# Side-chain replacements in a nanobody against a DUF6998 protein

The target is a DUF6998 domain-containing protein from Bacillaceae: MYETTNNSFGESDDLRAIRKFSNSIADLKKRSIIKTKNIVGDIGESLAIRHYNKDSQLPNLENMPIGTKYFDAKSEDGNRYTIKTITGKTTGVFNGLNAPNSKIPEEKKFDYVIIVVLDPNDFSPQVIYEISWDNFLVHKRWNRSKNTWSLSLTKRLKEDAEIRYGLSI

The starting nanobody, numbered sequentially rather than by an antibody scheme: QLQLVESGGGLVQAGGSMRLSCAASRNVQYLEVGWHRQAPGKQRELVAMIYRERTDYADSVKGRFTISRDNTKNTVYLQMNSLKVEDTAVYYCAAYFSFSDRYYWGQGTQVTVSS

Predicted structure:
């Protein structure tokens, strides 16, 4: 009652539904029945945008239309956010960037990266990081096996990141 | 993964002051951290909460209690002034993970206010 509703953001039907889903996914993953990365990515994006919009100290974010390239949300003052959801230490792909050692100047595709880190056991958000474009460029790593850029949650990257929710890992 | 340890409780006379400390094993600035209390035979109730730069208080303690945080020590404080016998309770520190609706609780510290 009071303890179940004493959080600063209140509880919504969306959060309750997501929690039930996350528990089911964790159980199915423990049983080796499913892989959840794509579905969890959509949930992580939704949770990050919702969190920003409920926190008065963060900018409000608007989800971009389906098919928008390079970023997933935009703030009311025009900043572009790409949102990555992970259960481990390394993000998925950042598309549209120059190959390693390119002589072409890098074109800015987004202003910030949001990384939603999920607890690998119950798939609940543990921490949300925000990383500037400039720090993204410093920390991005080339993945030779996939020929793609990604971020890894190294100590150095975490020192340059802003925490928007939770406990740094 | 997250440990919370309360200290600073004890016996105090009505009208007195006391400061409780909640030492966290991790930085909790970006979680809701609250002081809760439970008097004998009563339900546990939130008395003060801090999240980033925002604080909030139960009506029964407004103006008498102040919650604060020292991020360099990973410690959340509850300064309790003008204590009343009705403030007698076990005081618990809790961190709240809103996405999972999950609380991490300390073990509690007894505060006893004598008349």
């Amino acid at each position: 009652m009071y303890e179940t509703t004493n959080n600063s953001f209140g509880e919504s039907d969306d959060l309750r539904a997501i929690r039930k889903f996350s528990n089911s996914i964790a159980d199915l993953k423990k049983r080796s029945i499913i892989k959840t990365k794509n579905i969890v990515g959509d949930i992580g994006e939704s949770l990050a945008i919702r969190h920003y919009n409920k926190d008065s100290q963060l900018p409000n974010l608007e989800n971009m239309p389906i098919g928008t390239k390079y970023f997933d949300a935009k703030s009311e003052d025009g900043n572009r956010y790409t949102i990555k959801t992970i259960t481990g230490k390394t993000t998925g792909v950042f598309n549209g960037l120059n190959a390693p050692n390119s002589k072409i100047p890098e074109e800015k595709k987004f202003d910030y990266v949001i990384i939603v880190v999920l607890d690998p056991n119950d798939f609940s958000p543990q921490v949300i990081y925000e990383i500037s474009w400039d720090n993204f460029l410093v920390h991005k790593r080339w993945n030779r096996s996939k020929n793609t850029w990604s971020l890894s949650l190294t100590k150095r990257l975490k020192e340059d990141a802003e925490i928007r929710y939770g406990l740094s890992i | 993964q997250l440990q919370l340890v309360e200290s600073g409780g004890g016996l105090v006379q009505a009208g007195g002051s006391m400061r409780l400390s909640c030492a966290a094993s991790r930085n909790v600035q970006y979680l809701e951290v609250g002081w809760h209390r439970q008097a004998p035979g009563k339900q546990r109730e939130l008395v003060a909460m801090i999240y980033r730069e925002r604080t909030d208080y139960a009506d029964s303690v407004k103006g008498r209690f102040t919650i604060s945080r020292d991020n360099t020590k990973n410690t959340v404080y509850l300064q309790m002034n003008s204590l009343k016998v009705e403030d007698t309770a076990v005081y618990y520190c809790a961190a709240y993970f809103s996405f999972s609706d999950r609380y991490y609780w300390g073990q509690g510290t007894q505060v006893t206010v004598s008349s």

All structures and effects of replacements described here come from computer prediction, not measurement.

Variant 1. Problem: Tyr103, in the nanobody's CDR3, has no consistent contact with the target. What does p.Tyr103Asn do? Solution: It comes out behind in the prediction, so the starting sequence remains the working design. No reliable binding arrangement emerges, and the contacts do not explain the loss.

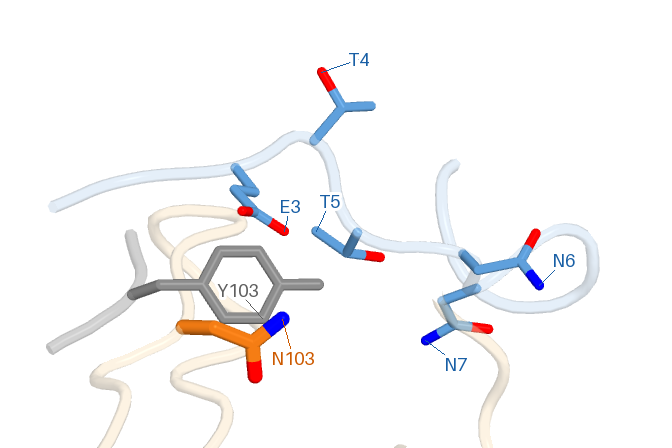
The site of p.Tyr103Asn, with the old side chain in gray, the new one in orange and target residues Glu3 to Asn7 in blue. These views use one predicted model apiece and draw its polar contacts as dashes; only those that persist from model to model count as bonds in the text.

Variant 2. Problem: Tyr96 in CDR3 also lacks a steady partner on the target. How does p.Tyr96Gln fare? Solution: Predicted affinity falls sharply, and the nanobody's placement becomes uncertain. No lost contact accounts for this, though the ring may support the shape of its own loop.

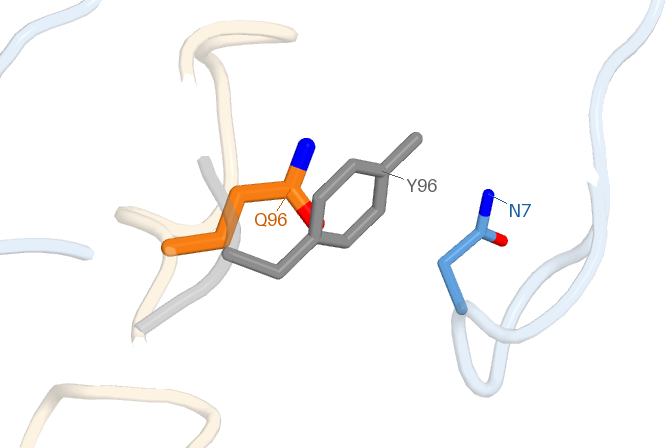
The p.Tyr96Gln variant laid onto the earlier pose, with target Asn7.

Variant 3. Problem: In CDR1, Val28 grazes target Leu167, while Tyr30 rests against target Ile163 and Tyr165 and shares a backbone-to-backbone hydrogen bond with Gly166. What follows from p.Val28Trp/p.Tyr30Thr? Solution: The pair is predicted to strengthen binding and enters the working design. Trp28 finds no steady contact, whereas Thr30 sits against target Arg164 and Tyr165 and hydrogen-bonds to the Gly166 backbone. The nanobody shifts, gaining hydrogen bonds from its Glu53 to target Ser56 and from its Phe99 backbone to target Tyr165. Its Arg52 also escapes the like charge of target Arg164, although Leu31 loses touch with target Tyr165, and Phe99 with target Ile128. The smaller threonine may allow better seating, but neither replacement can be credited alone.

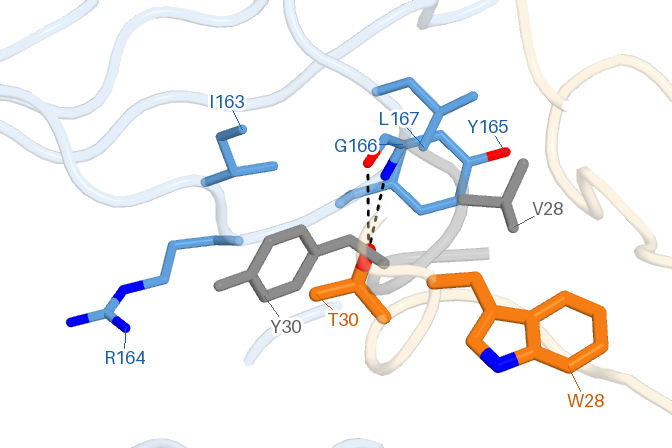
The p.Val28Trp/p.Tyr30Thr replacements, with target Ile163 to Leu167.

Variant 4. Problem: The nanobody's Thr30 now meets target Arg164, Tyr165 and Gly166. What happens with p.Thr30Asn? Solution: The variant comes out far behind in the prediction, with no dependable pose. Asparagine is also small and polar, but it lacks threonine's methyl group and may offer too little nonpolar surface to the target strand.

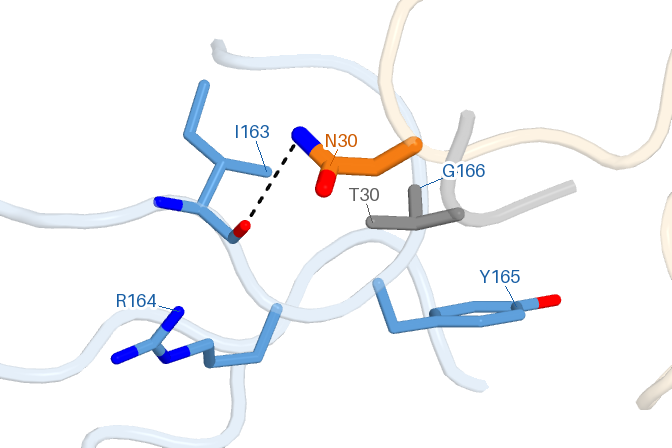
A view of p.Thr30Asn with target Ile163 to Gly166.

Variant 5. Problem: In CDR2, Arg52 lies against a target loop, forming a salt bridge with Asp55 and a hydrogen bond with Gln57. Nearby, the nanobody's Arg54 just brushes target Lys54. What is the effect of p.Arg52Leu/p.Arg54Tyr? Solution: It is expected to hurt badly, and both arginines stay. The complex is left poorly defined. Losing the salt bridge is a plausible cause, though the tyrosine could contribute.

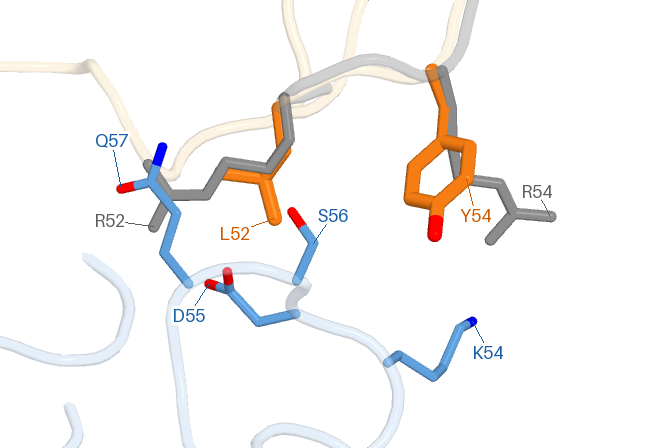
The p.Arg52Leu/p.Arg54Tyr variant laid onto the earlier pose, with target Lys54 to Gln57.

Variant 6. Problem: Tyr51 in CDR2 leans on target Asp55 and hydrogen-bonds to it. How does p.Tyr51Leu compare? Solution: It is predicted to destabilize the complex severely. No trustworthy pose is available to inspect, but leucine may cover this polar patch less well than a broad, flat ring.

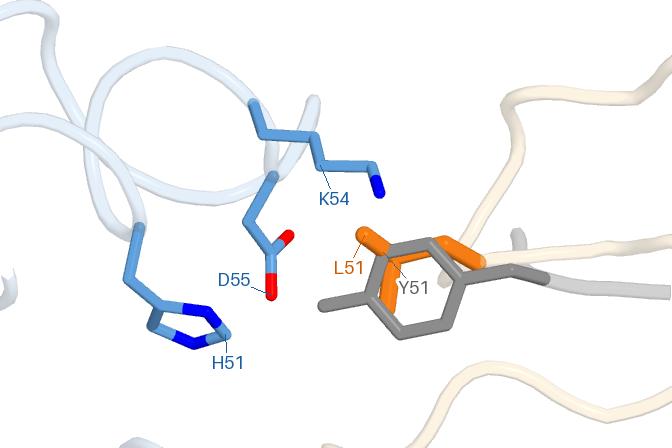
The p.Tyr51Leu replacement, with target His51, Lys54 and Asp55.

Variant 7. Problem: The nanobody's Arg52 engages target Asp55 and Gln57, and Ser98 in CDR3 makes a backbone hydrogen bond to target Tyr165. What comes of p.Arg52Glu/p.Ser98Gly? Solution: Predicted affinity falls steeply, and no clear arrangement emerges. Glutamate probably repels target Asp55, while glycine may loosen CDR3. The two effects cannot be separated here.

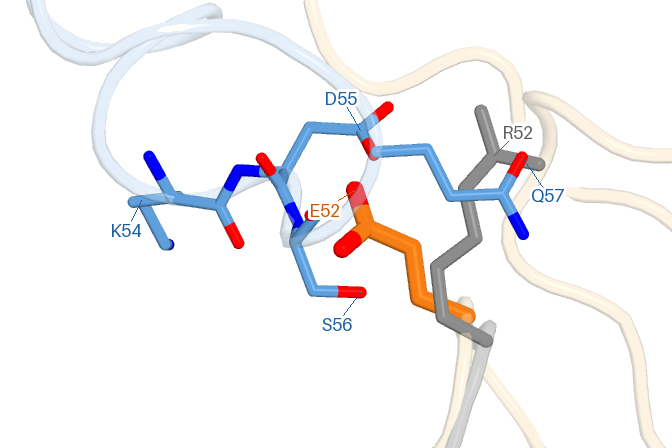
The p.Arg52Glu replacement laid onto the earlier pose, with target Lys54 to Gln57.

Variant 8. Problem: Phe97 in CDR3 presses against target Leu167. What does p.Phe97Asn change? Solution: It is predicted to weaken binding greatly, leaving the nanobody's position unresolved. A short polar amide is probably a poor partner for the target's hydrophobic leucine.

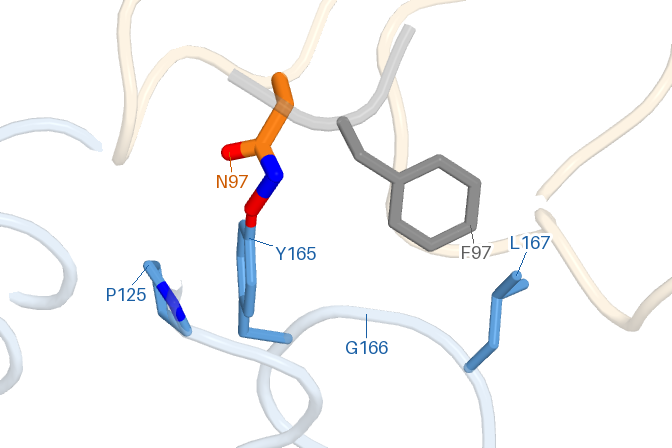
A view of p.Phe97Asn with target Pro125 and Tyr165 to Leu167.

Variant 9. Problem: Leu31 in CDR1 lightly touches target Gly166 and Leu167, and the nanobody's Phe97 rests on that same leucine. Where does p.Leu31Thr/p.Phe97Gln land? Solution: Far behind the working design in the prediction, and without a reliable pose. Both replacements put polar groups where hydrophobic ones meet target Leu167, which may be the difficulty, though their shares are unknown.

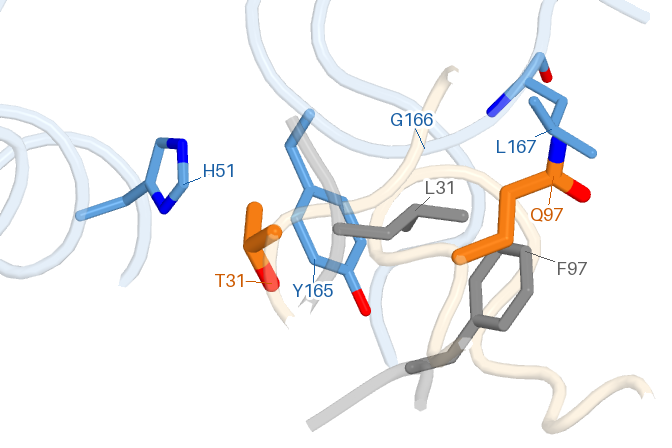
The p.Leu31Thr/p.Phe97Gln variant laid onto the earlier pose, with target His51 and Tyr165 to Leu167.

Variant 10. Problem: The nanobody's Arg52 reaches both Asp55 and Gln57 on the target. What about p.Arg52Lys, which keeps the positive charge? Solution: A large fall in affinity is predicted, and the placement is uncertain. Charge alone seems insufficient. Arginine's longer reach and forked tip can serve two partners at once, which lysine may not manage.

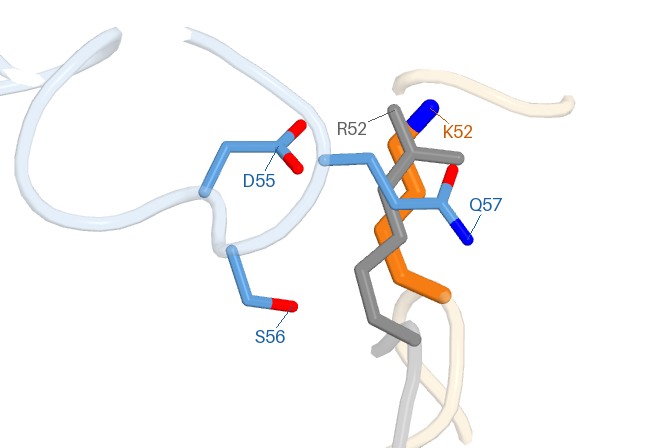
The p.Arg52Lys replacement, with target Asp55, Ser56 and Gln57.

Variant 11. Problem: The nanobody's Tyr51 bonds to target Asp55. Phe99 in CDR3 nestles among target Leu47, His51, Pro125 and Tyr165, with a backbone hydrogen bond to the last. How does p.Tyr51Val/p.Phe99Arg fare? Solution: The pair is expected to hurt greatly, and no convincing complex emerges. Arginine may be costly to bury in a largely hydrophobic pocket, and valine removes the ring at 51, so either could be responsible.

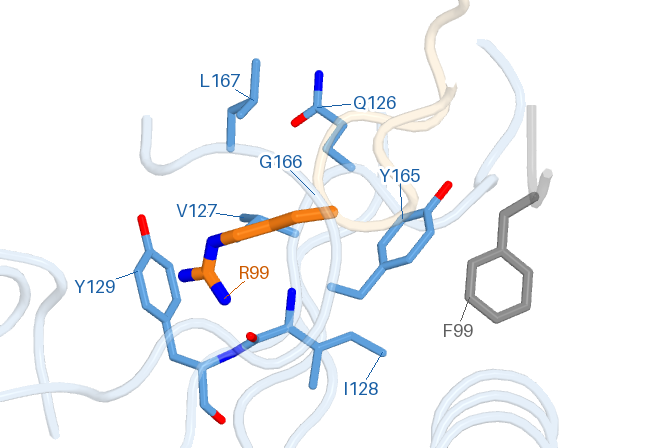
The p.Phe99Arg replacement laid onto the earlier pose, with target Gln126 to Tyr129 and Tyr165 to Leu167.

Variant 12. Problem: With the nanobody's Tyr51 still on target Asp55 and its Phe99 in that pocket, what does p.Tyr51Ile/p.Phe99Leu do? Solution: Predicted affinity is about level, and the working design is unchanged. Ile51 has no steady contact. Leu99 loses target Leu47 but keeps the other pocket contacts and the backbone bond. Elsewhere, the nanobody's Phe97 gains contact with target Tyr165, and its Glu53 loses the bond to target Ser56. A gain at one site may offset a loss at the other.

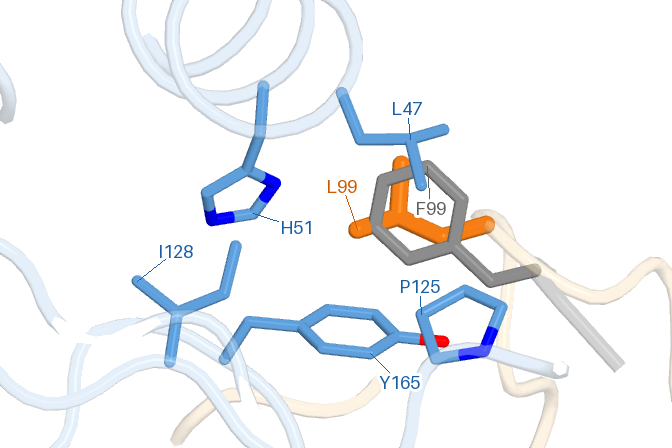
A view of p.Phe99Leu with target Leu47, His51, Pro125, Ile128 and Tyr165.

Variant 13. Problem: Glu53 in CDR2 hydrogen-bonds to target Ser56, and Phe97 in CDR3 contacts target Leu167. What follows from p.Glu53Tyr/p.Phe97Tyr? Solution: The pair is predicted to destabilize the complex heavily, with no settled pose. The cause could be a lost bond to target Ser56, an added hydroxyl in hydrophobic surroundings at 97, or both.

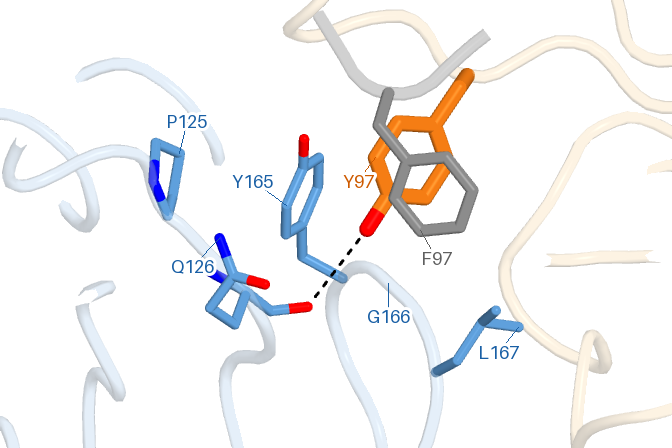
The p.Phe97Tyr replacement, with target Pro125, Gln126 and Tyr165 to Leu167.

Variant 14. Problem: The only steady target partner of the nanobody's Tyr51 is Asp55. What happens with p.Tyr51Trp? Solution: Predicted affinity rises, and Trp51 joins the working design. The pose shifts, and the larger ring lies against target Phe9, Lys54 and Asp55. The tyrosine's hydrogen bond is gone, suggesting that broad surface contact matters more here.

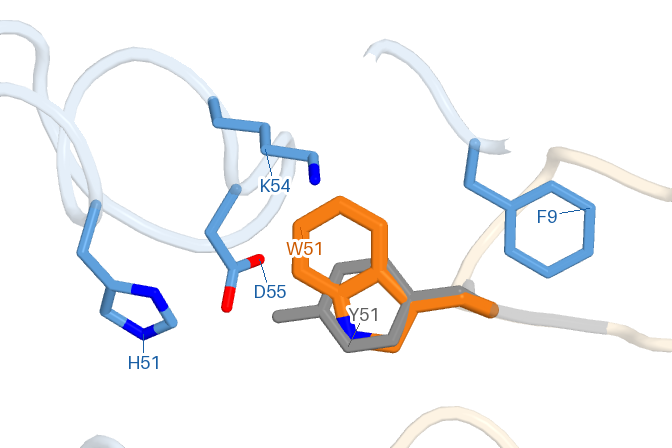
The p.Tyr51Trp site with the old binder laid onto the new pose, showing target Phe9, His51, Lys54 and Asp55.

Variant 15. Problem: The nanobody's Thr30 contacts target Arg164, Tyr165 and Gly166, and its Ser98 now makes backbone hydrogen bonds to target Arg19 and Tyr165. How does p.Thr30Tyr/p.Ser98Pro compare? Solution: It comes out far behind in the prediction and cannot be placed reliably. Proline restricts the backbone and lacks an amide hydrogen, so it may disrupt the bonding at 98. Tyr30 is accommodated in the starting design, but could still contribute to the loss here.

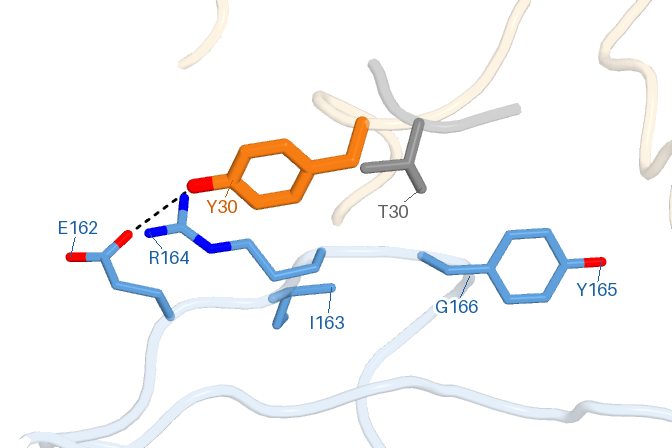
A view of p.Thr30Tyr with target Glu162 to Gly166.

Variant 16. Problem: The nanobody's Phe99 now touches target Leu47, Pro125 and Tyr165, with its backbone bonded to Tyr165. What does p.Phe99Leu do alone? Solution: It is expected to help and is carried forward. Leu99 gives up target Leu47 but retains the rest. Meanwhile, the nanobody's Phe97 gains contact with target Tyr165 and Gly166, and its Leu31 with Gly166. The smaller side chain probably lets these neighbors settle closer.

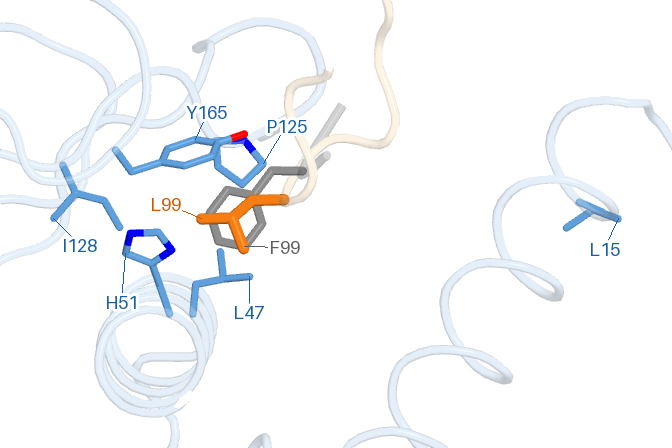
The p.Phe99Leu replacement, with target Leu15, Leu47, His51, Pro125, Ile128 and Tyr165.

The best design of the series carries p.Val28Trp/p.Tyr30Thr/p.Tyr51Trp/p.Phe99Leu. It comes out far ahead of the start in the prediction, with a confidently modelled interface.

Its sequence is: QLQLVESGGGLVQAGGSMRLSCAASRNWQTLEVGWHRQAPGKQRELVAMIWRERTDYADSVKGRFTISRDNTKNTVYLQMNSLKVEDTAVYYCAAYFSLSDRYYWGQGTQVTVSS

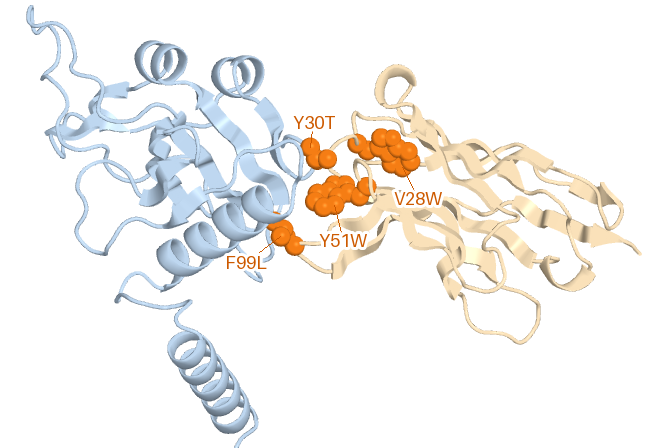
The whole final complex, with the target in pale blue, the nanobody in pale orange and side chains that differ from the start as orange spheres.

The predictions favor a binder that holds two patches of this target. The first runs from Ile163 to Ser168 and includes nearby Pro125. Here the nanobody does best with hydrophobic Phe97 across target Tyr165 to Leu167, and with leucine in preference to phenylalanine at 99. Its Leu2 and Leu31 add packing, while Arg26, Thr30, Ser98 and Leu99 supply hydrogen bonds involving backbone atoms. Threonine is favored over asparagine at 30, though its gain over tyrosine is never separated from other replacements.

The second patch is the polar stretch from target Lys54 to Gln57. The predictions favor a broad aromatic side chain at nanobody position 51, with tryptophan the best tried, and specifically arginine at 52. The nanobody's Glu53 and Arg54 add hydrogen bonds to target Ser56 and the Lys54 backbone.

The predictions argue against lysine at binder position 52, leucine at 51, polar side chains at 97 and, on evidence from paired replacements only, arginine at 99 or glycine or proline at 98. They also favor keeping the nanobody's Tyr96 and Tyr103, since a residue without a steady target contact is not necessarily free to change.